# Designing a minibinder for a SURP motif domain-containing protein

The target is a SURP motif domain-containing protein from Bilateria.

Target sequence: MPSIDVIQTPIEDGKLTTEEVPTTKPSIGIIYPPPEVRNIVDKTASFVARNGPEFENRIRQNEVNNPKFNFLQPTDAYHGYYQHKVEEFKQGRGTL

Starting binder sequence: SEAELNRLLKRAVRLLAERRPAARGVEVRFRYLTAEEQALLNPNGEPGFRVDMSTDDIEIRAIILMLAEMVEKGVLSERRIRRFLRQQ

Every structure and binding outcome here comes from computational prediction, and none has been measured.

## Candidate 1: E72T

Would the E72T variant outcompete the parent, meaning the best binder so far? Plausibly not; the two are predicted to be evenly matched. Binder position 72 lies in helix 3, and neither glutamate nor threonine makes a lasting contact with the target from there. The starting design remains the parent.

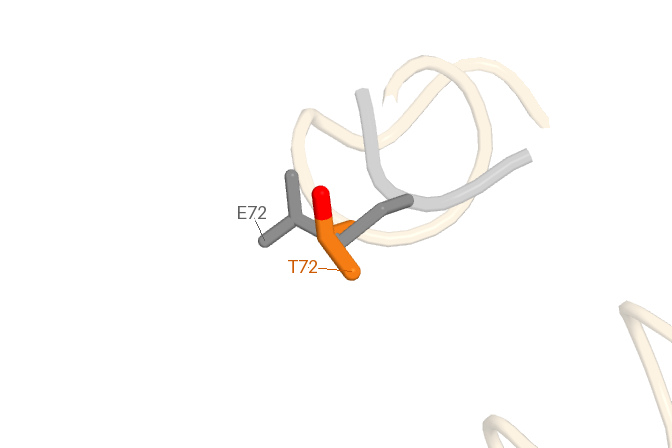
E72T, with the old side chain gray and the new one orange; target residues, blue in these close-ups, are too distant to appear here. Each close-up shows one of several predicted models, with close polar atoms joined by dashes; the text goes by what most predictions agree on, which may be fewer bonds.

## Candidate 2: K73M

What's the verdict on K73M? Neutral, with predicted binding about the same. K73, in binder helix 3, forms a salt bridge with target E54, which uncharged methionine gives up without finding another partner. The bridge seems to contribute little, as is common for charge pairs exposed to water. The parent stays.

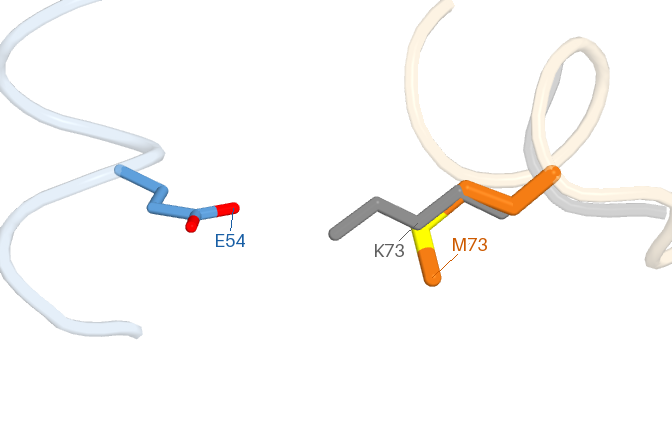
K73M beside target E54.

## Candidate 3: N42G, F49Y, V71I

In which direction do N42G, F49Y and V71I together shift affinity? Neither; predicted affinity holds steady. On binder strand 2, Y49 lies against target R58 as phenylalanine did, and adds a hydrogen bond to it. Glycine at binder loop position 42 loses a faint touch on target Q61, while position 71 in helix 3 has no regular partner either way. The new bond brings no net gain in this combination, and the set is dropped.

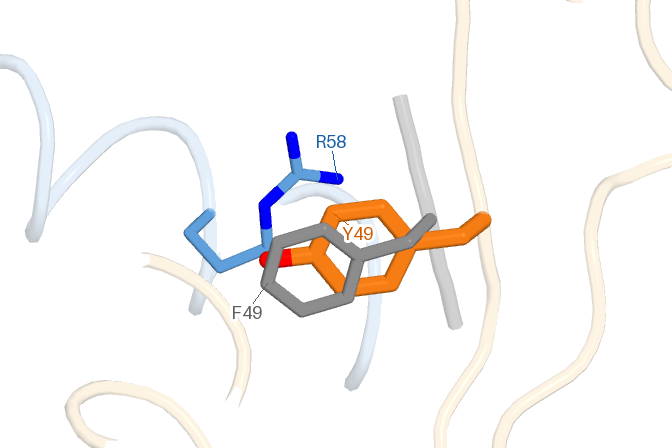
F49Y beside target R58.

## Candidate 4: F49M, I58L, R61A

Is binding preserved, improved or reduced following F49M, I58L and R61A? Greatly reduced, in the prediction. In the parent, F49 on strand 2 rests against target R58. From helix 3, binder I58 meets target I40, K68 and F69, and binder R61 forms a salt bridge with target E63.

The variant cannot be placed reliably on the target, so its contacts are unknown. Losing a ring, a side-chain shape or a charge could each matter, and no single change can be blamed. The parent is kept.

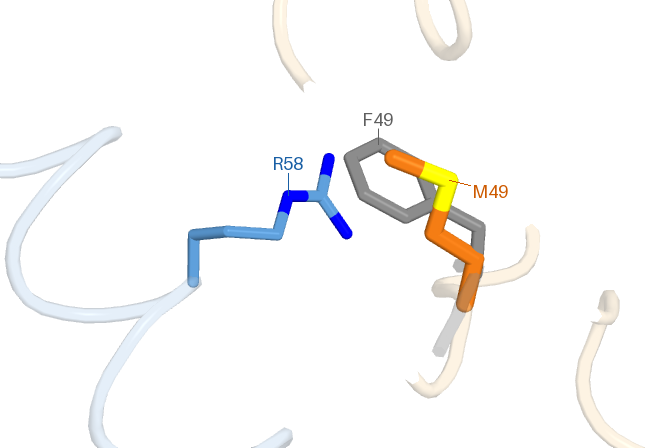
F49M near target R58, with the variant laid onto the parent's pose.

## Candidate 5: R20F, A62L, E69Y

For the variant with R20F, A62L and E69Y, which way does binding move? Sharply upward, by prediction. In binder helix 3, A62 reached only target F47, whereas leucine extends to target K43, T44, I59 and F69 as well, plausibly filling a largely hydrophobic hollow.

Binder E69, on the same helix, paired with target R58 but sat near the like charge of target E54. Tyrosine trades that arrangement for a hydrogen bond to E54 and close contact with target E54, F55 and R58. Binder loop position 20 stays out of the interface. The helix changes look the likelier contributors, though neither is isolated. This candidate becomes the parent.

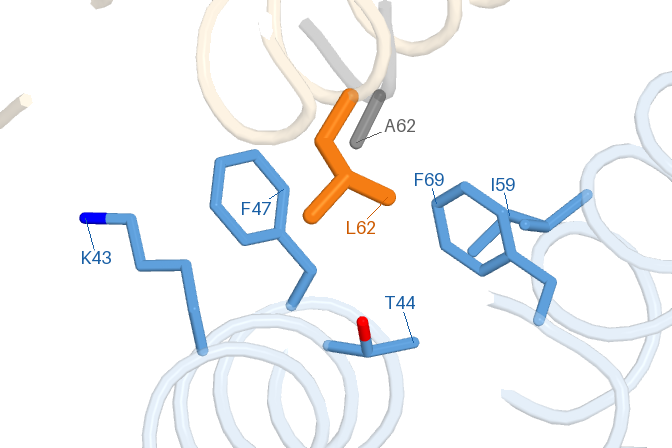
A62L among target K43, T44, F47, I59 and F69.

## Candidate 6: R61H, L62F, Q88N

True or false: compared with the parent, R61H, L62F and Q88N change binding very little. False; predicted binding deteriorates badly. Binder H61 keeps only a hydrogen bond to target E63 where arginine had a salt bridge. Binder F62 gains target F55 but loses K43, and at the binder's tail N88 leaves target F47 and merely grazes target R50. A rigid ring may fit the hollow poorly, but the weaker charge pairing could also be responsible. None of these changes is kept.

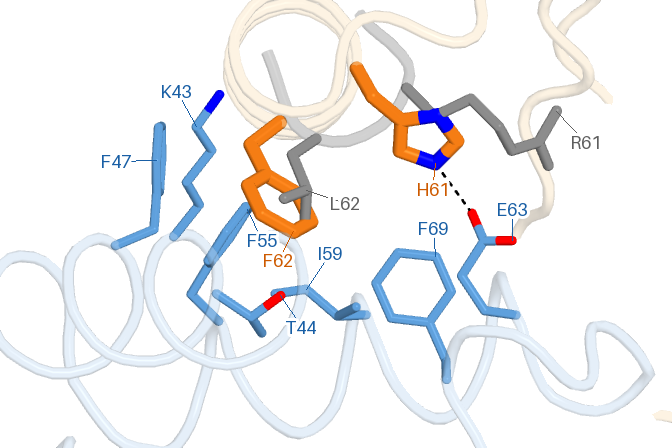
L62F and R61H with target K43, T44, F47, F55, I59, E63 and F69.

## Candidate 7: L41F

Would the L41F variant outcompete the parent? Yes, it is predicted to. From binder helix 2, leucine touched target V64, and the broader phenylalanine covers target Q61 too. That extra coverage may explain the gain, which comes despite lost contacts elsewhere, including the salt bridge from binder K73 to target E54. L41F is carried forward.

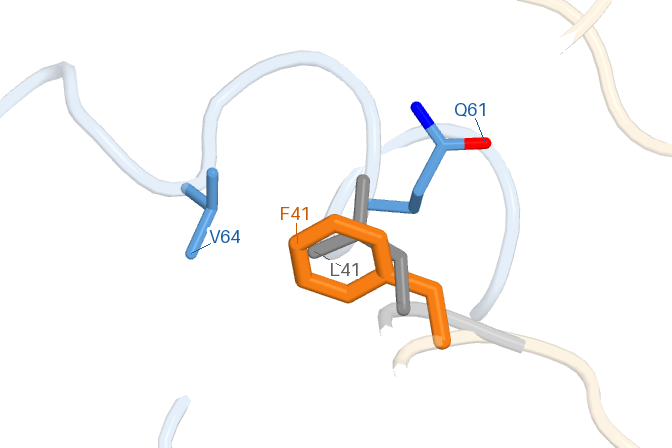
L41F beside target Q61 and V64.

## Candidate 8: L62M

What's the verdict on L62M? Unfavourable, with weaker predicted binding. Methionine at binder position 62 still meets target T44, F47 and I59, but loses target F69. Both side chains are hydrophobic and similar in size, so shape probably matters: branched leucine may fill the hollow better than a slender, flexible chain. Leucine stays.

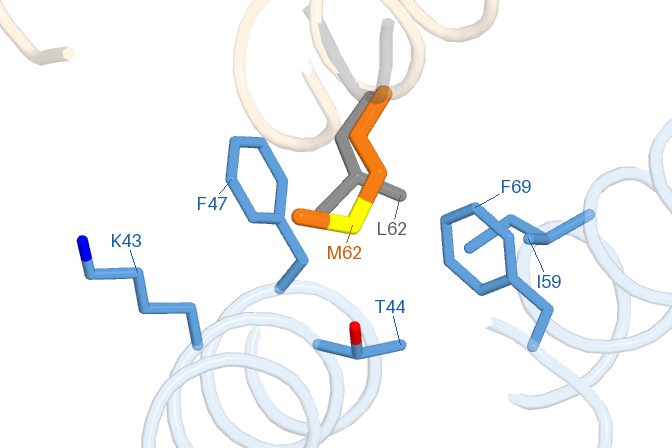
L62M among target K43, T44, F47, I59 and F69.

## Candidate 9: E59I

Which way does E59I shift affinity for the target? Neither way; computed affinity is about unchanged. E59, in binder helix 3, only brushes target K43, while isoleucine settles against target I40. Small contact shifts elsewhere accompany the swap, but the added hydrophobic contact yields no clear benefit, and the parent stands.

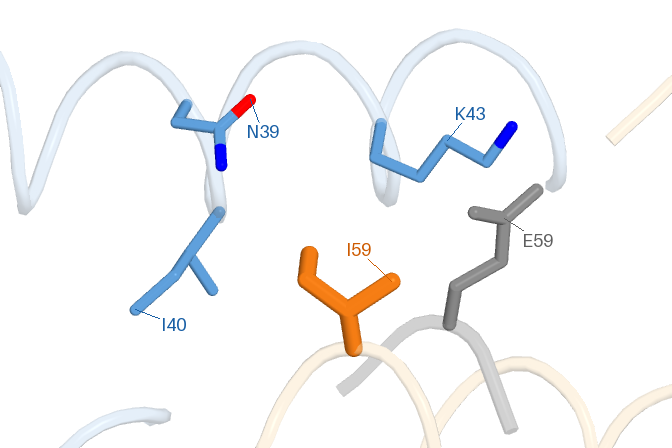
E59I near target N39, I40 and K43.

## Candidate 10: L65A, Y69F, F84L

Do L65A, Y69F and F84L preserve, improve or reduce binding? They are predicted to preserve it. In binder helix 3, shrinking L65 to alanine keeps target F55 but gives up target I59 and N62. Binder F69 spreads over target E54, F55 and R58, where this parent's tyrosine rests only on R58. In helix 4, binder L84 loses a marginal contact with target F47.

The tyrosine hydroxyl appears dispensable here, although gains at position 69 could be masking a cost at 65. The parent is unchanged.

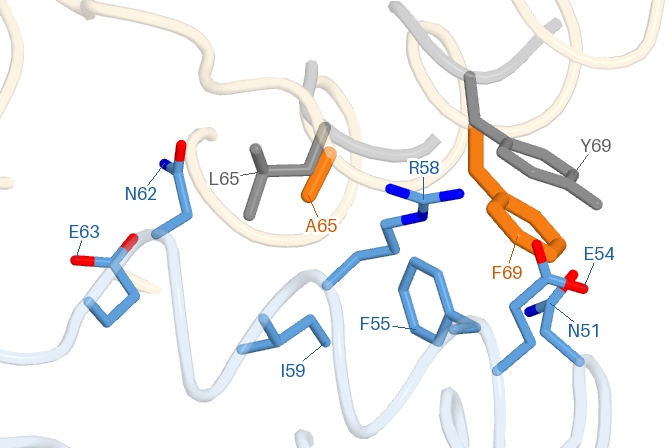
Y69F and L65A with target N51, E54, F55, R58, I59, N62 and E63.

## Candidate 11: F41Q, L62T, Q88M

Which way does binding go with F41Q, L62T and Q88M? Steeply downward, in the model. Binder Q41 loses target V64 and scarcely reaches Q61. The small, polar T62 retains target F69 but withdraws from T44, F47 and I59, while binder M88 leans on target F47. An underfilled hollow is a plausible cause, though the changes are not separated here. The set is discarded.

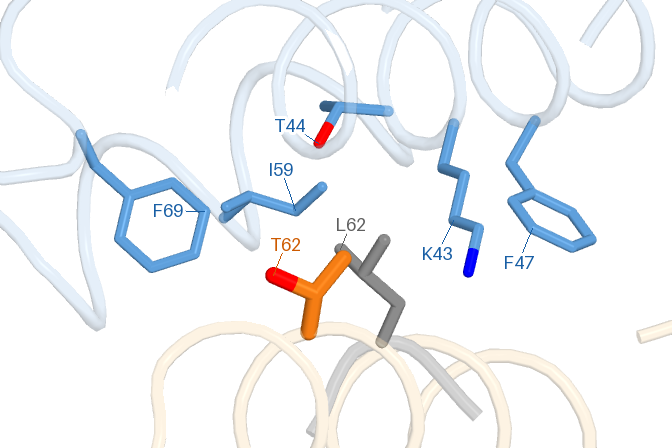
L62T among target K43, T44, F47, I59 and F69.

## Candidate 12: I58P

True or false: I58P makes very little difference to binding. False; predicted binding improves. Proline at binder position 58 touches the same target residues as isoleucine: I40, K68 and F69. Nearby, binder D56 gains a backbone hydrogen bond to target K68, binder E59 meets target K43, and binder L62 exchanges target F69 for I40.

Proline restricts the backbone and often suits the first turn of a helix, so it may help seat this end of helix 3. This candidate is the new parent.

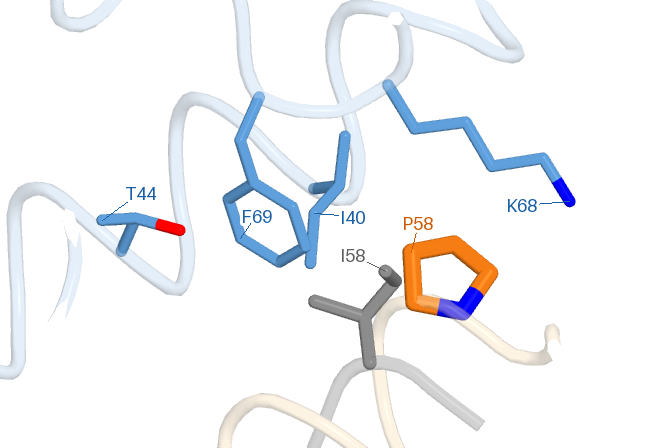
I58P near target I40, T44, K68 and F69.

## Candidate 13: F41W

Would the F41W variant outcompete the parent? Plausibly not; the predictions are about level. Binder F41 now contacts only target Q61, and tryptophan extends to target V64 as well. The site has room for a larger ring, but more coverage does not automatically help. Phenylalanine is retained.

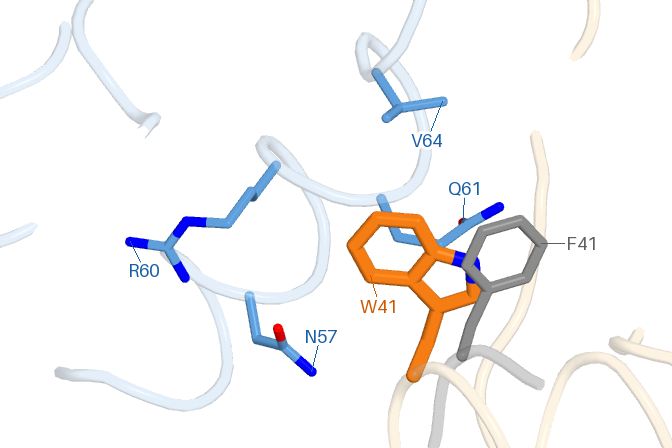
F41W near target N57, R60, Q61 and V64.

## Candidate 14: R50K

What's the verdict on R50K? Neutral; modelled binding is much the same. On binder strand 2, R50 hydrogen-bonds to the backbone of target N62, whereas lysine only skims target Q61 and N62. The neighbouring binder F49 picks up a backbone hydrogen bond to that N62, which may compensate. The parent keeps its arginine.

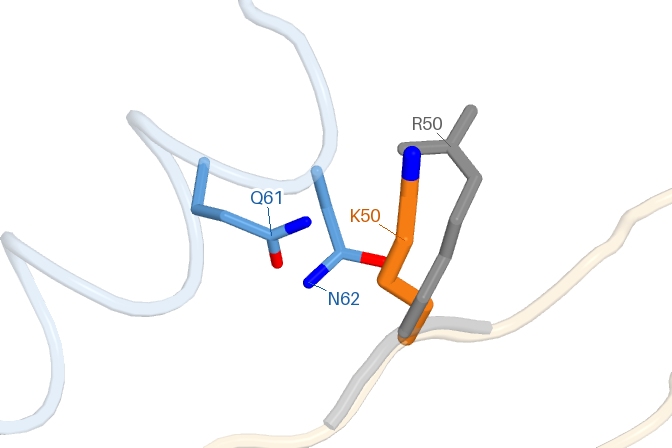
R50K beside target Q61 and N62.

## Candidate 15: P58A, L62N, Q88N

In which direction do P58A, L62N and Q88N move affinity? Downward; predicted affinity drops. Binder A58 loses target I40. Binder N62 hydrogen-bonds to target T44 and touches F69, but abandons leucine's contacts with target I40, K43, F47 and I59. Binder N88 has a backbone hydrogen bond to target K43 but leaves F47.

A new polar bond seems a poor exchange for so much hydrophobic contact, although the cost cannot be assigned to one change. The parent stays.

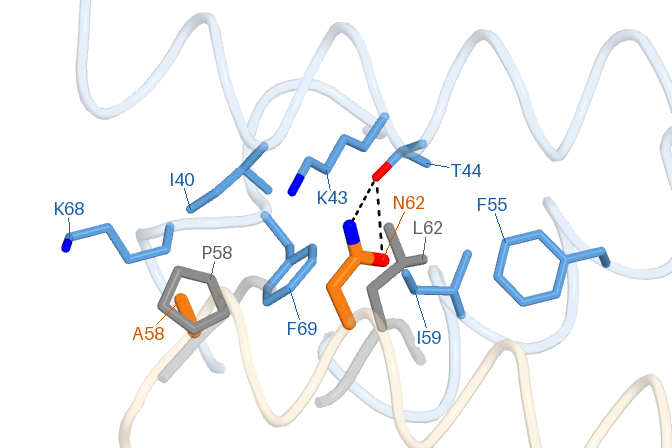
L62N and P58A with target I40, K43, T44, F55, I59, K68 and F69.

## Candidate 16: F49Y

Is binding preserved, improved or reduced by F49Y alone? Preserved, according to the prediction. Binder Y49 still lies against target R58, though the backbone hydrogen bond from this position to target Q61 is gone. As in candidate 3, either ring seems to serve, perhaps because both offer arginine a flat face. The change is not adopted.

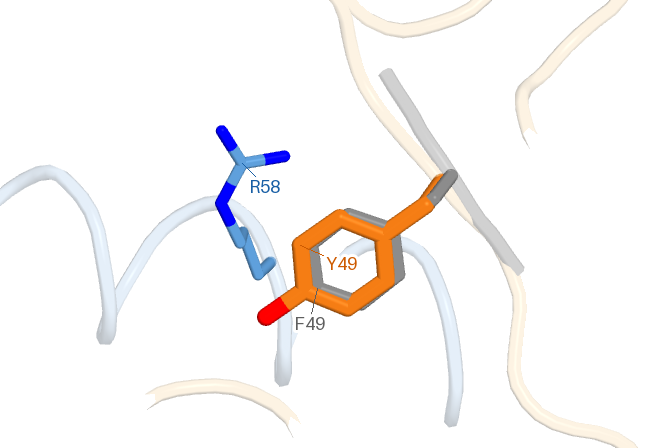
F49Y against target R58.

## Candidate 17: T34S, K73R, Q88L

For T34S, K73R and Q88L together, what is the direction of any change in binding? No shift is predicted. Binder loop position 34 has no settled target contact before or after. Binder R73 loses the salt bridge to target E54 despite keeping its charge, and L88 stays against target F47 while giving up a hydrogen bond to K43. Both polar links appear dispensable, echoing candidate 2 for the bridge. The parent carries on.

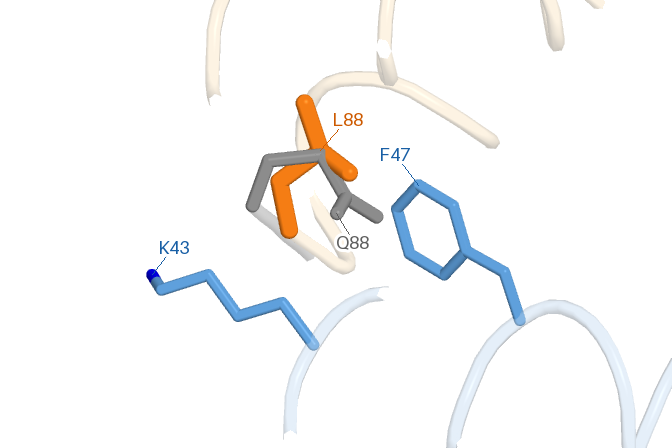
Q88L beside target K43 and F47.

## Candidate 18: L62Y

True or false: L62Y changes binding very little. False; binding is predicted to fall sharply. Binder Y62 hydrogen-bonds to target T44, keeps K43 and F47, and reaches F69, but loses target I40 and I59. Elsewhere, binder Y69 parts from target E54 and binder F84 from target F47. The bulky ring probably disturbs how helix 3 sits, consistent with the phenylalanine in candidate 6. Leucine remains.

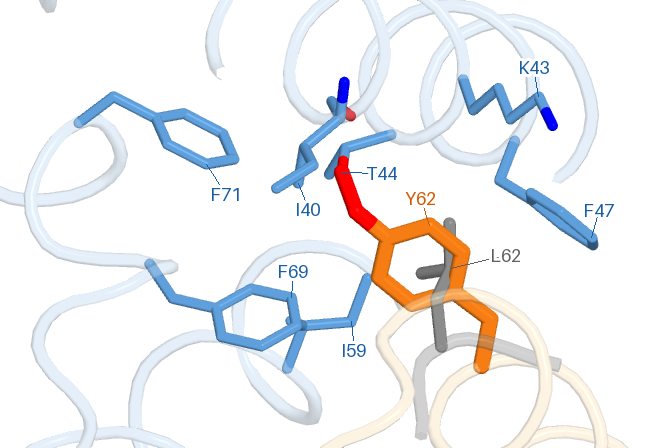
L62Y among target I40, K43, T44, F47, I59, F69 and F71.

## Candidate 19: F41Q

Would the F41Q variant outcompete the parent? Plausibly not; their predicted binding is similar. Glutamine in binder helix 2 makes only slight contact with target Q61, where phenylalanine rested against it. The ring is therefore not essential in this parent, and the contacts do not explain why it helped earlier. This also points toward L62T in candidate 11, although that had a different parent. The change is not kept.

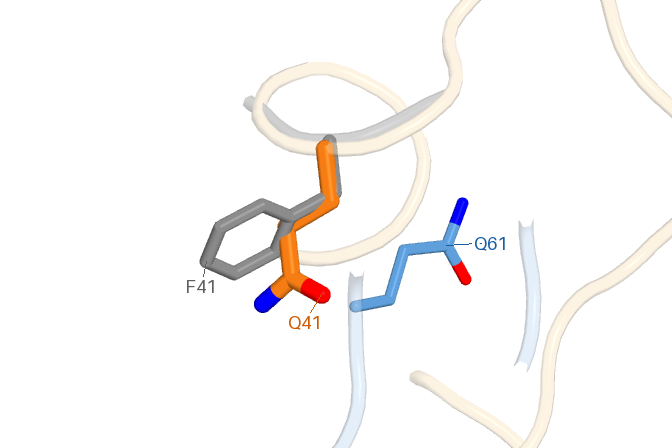
F41Q beside target Q61.

## The final design and what the target asks for

The best design is candidate 12, carrying R20F, L41F, I58P, A62L and E69Y. It is predicted to bind far better than the start, with a confidently modelled interface.

Final binder sequence: SEAELNRLLKRAVRLLAERFPAARGVEVRFRYLTAEEQALFNPNGEPGFRVDMSTDDPEIRLIILMLAYMVEKGVLSERRIRRFLRQQ

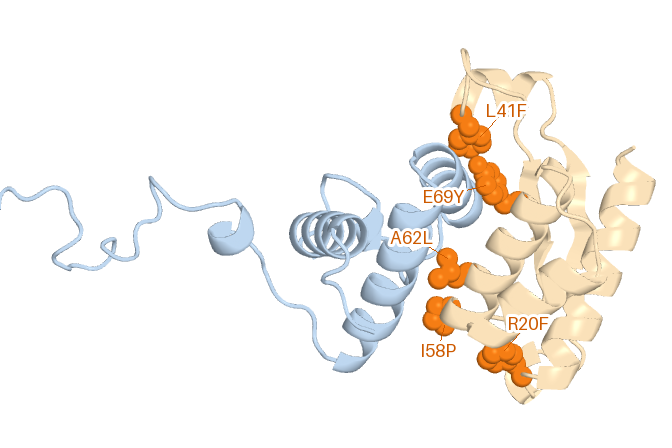
The final complex, with the target pale blue, the binder pale orange and side chains that differ from the start shown as orange spheres.

The predictions favour an interface built on binder helix 3. Position 62 is the most demanding, with leucine preferred against target I40, K43, T44, F47 and I59. Proline is favoured at binder position 58, next to target I40, K68 and F69. An aromatic ring suits binder position 69 over target E54, F55 and R58, though it was introduced only alongside other changes.

On binder strand 2, phenylalanine or tyrosine at 49 suits target R58, while the strand's backbone bonds to target Q61 and N62. Binder R61 is worth keeping opposite target E63: both candidates that replaced it fared far worse, though each also carried other changes. Binder position 41 gains from phenylalanine over leucine but later accepts tryptophan or glutamine, and positions 50, 59, 72 and 73 tolerate the substitutions tried.

Above all, the predictions argue against disturbing binder L62. Methionine and tyrosine each weaken modelled binding on their own, and phenylalanine, threonine and asparagine appear only in poorer candidates. They favour a close hydrophobic fit at this site over extra bulk or an added hydrogen bond.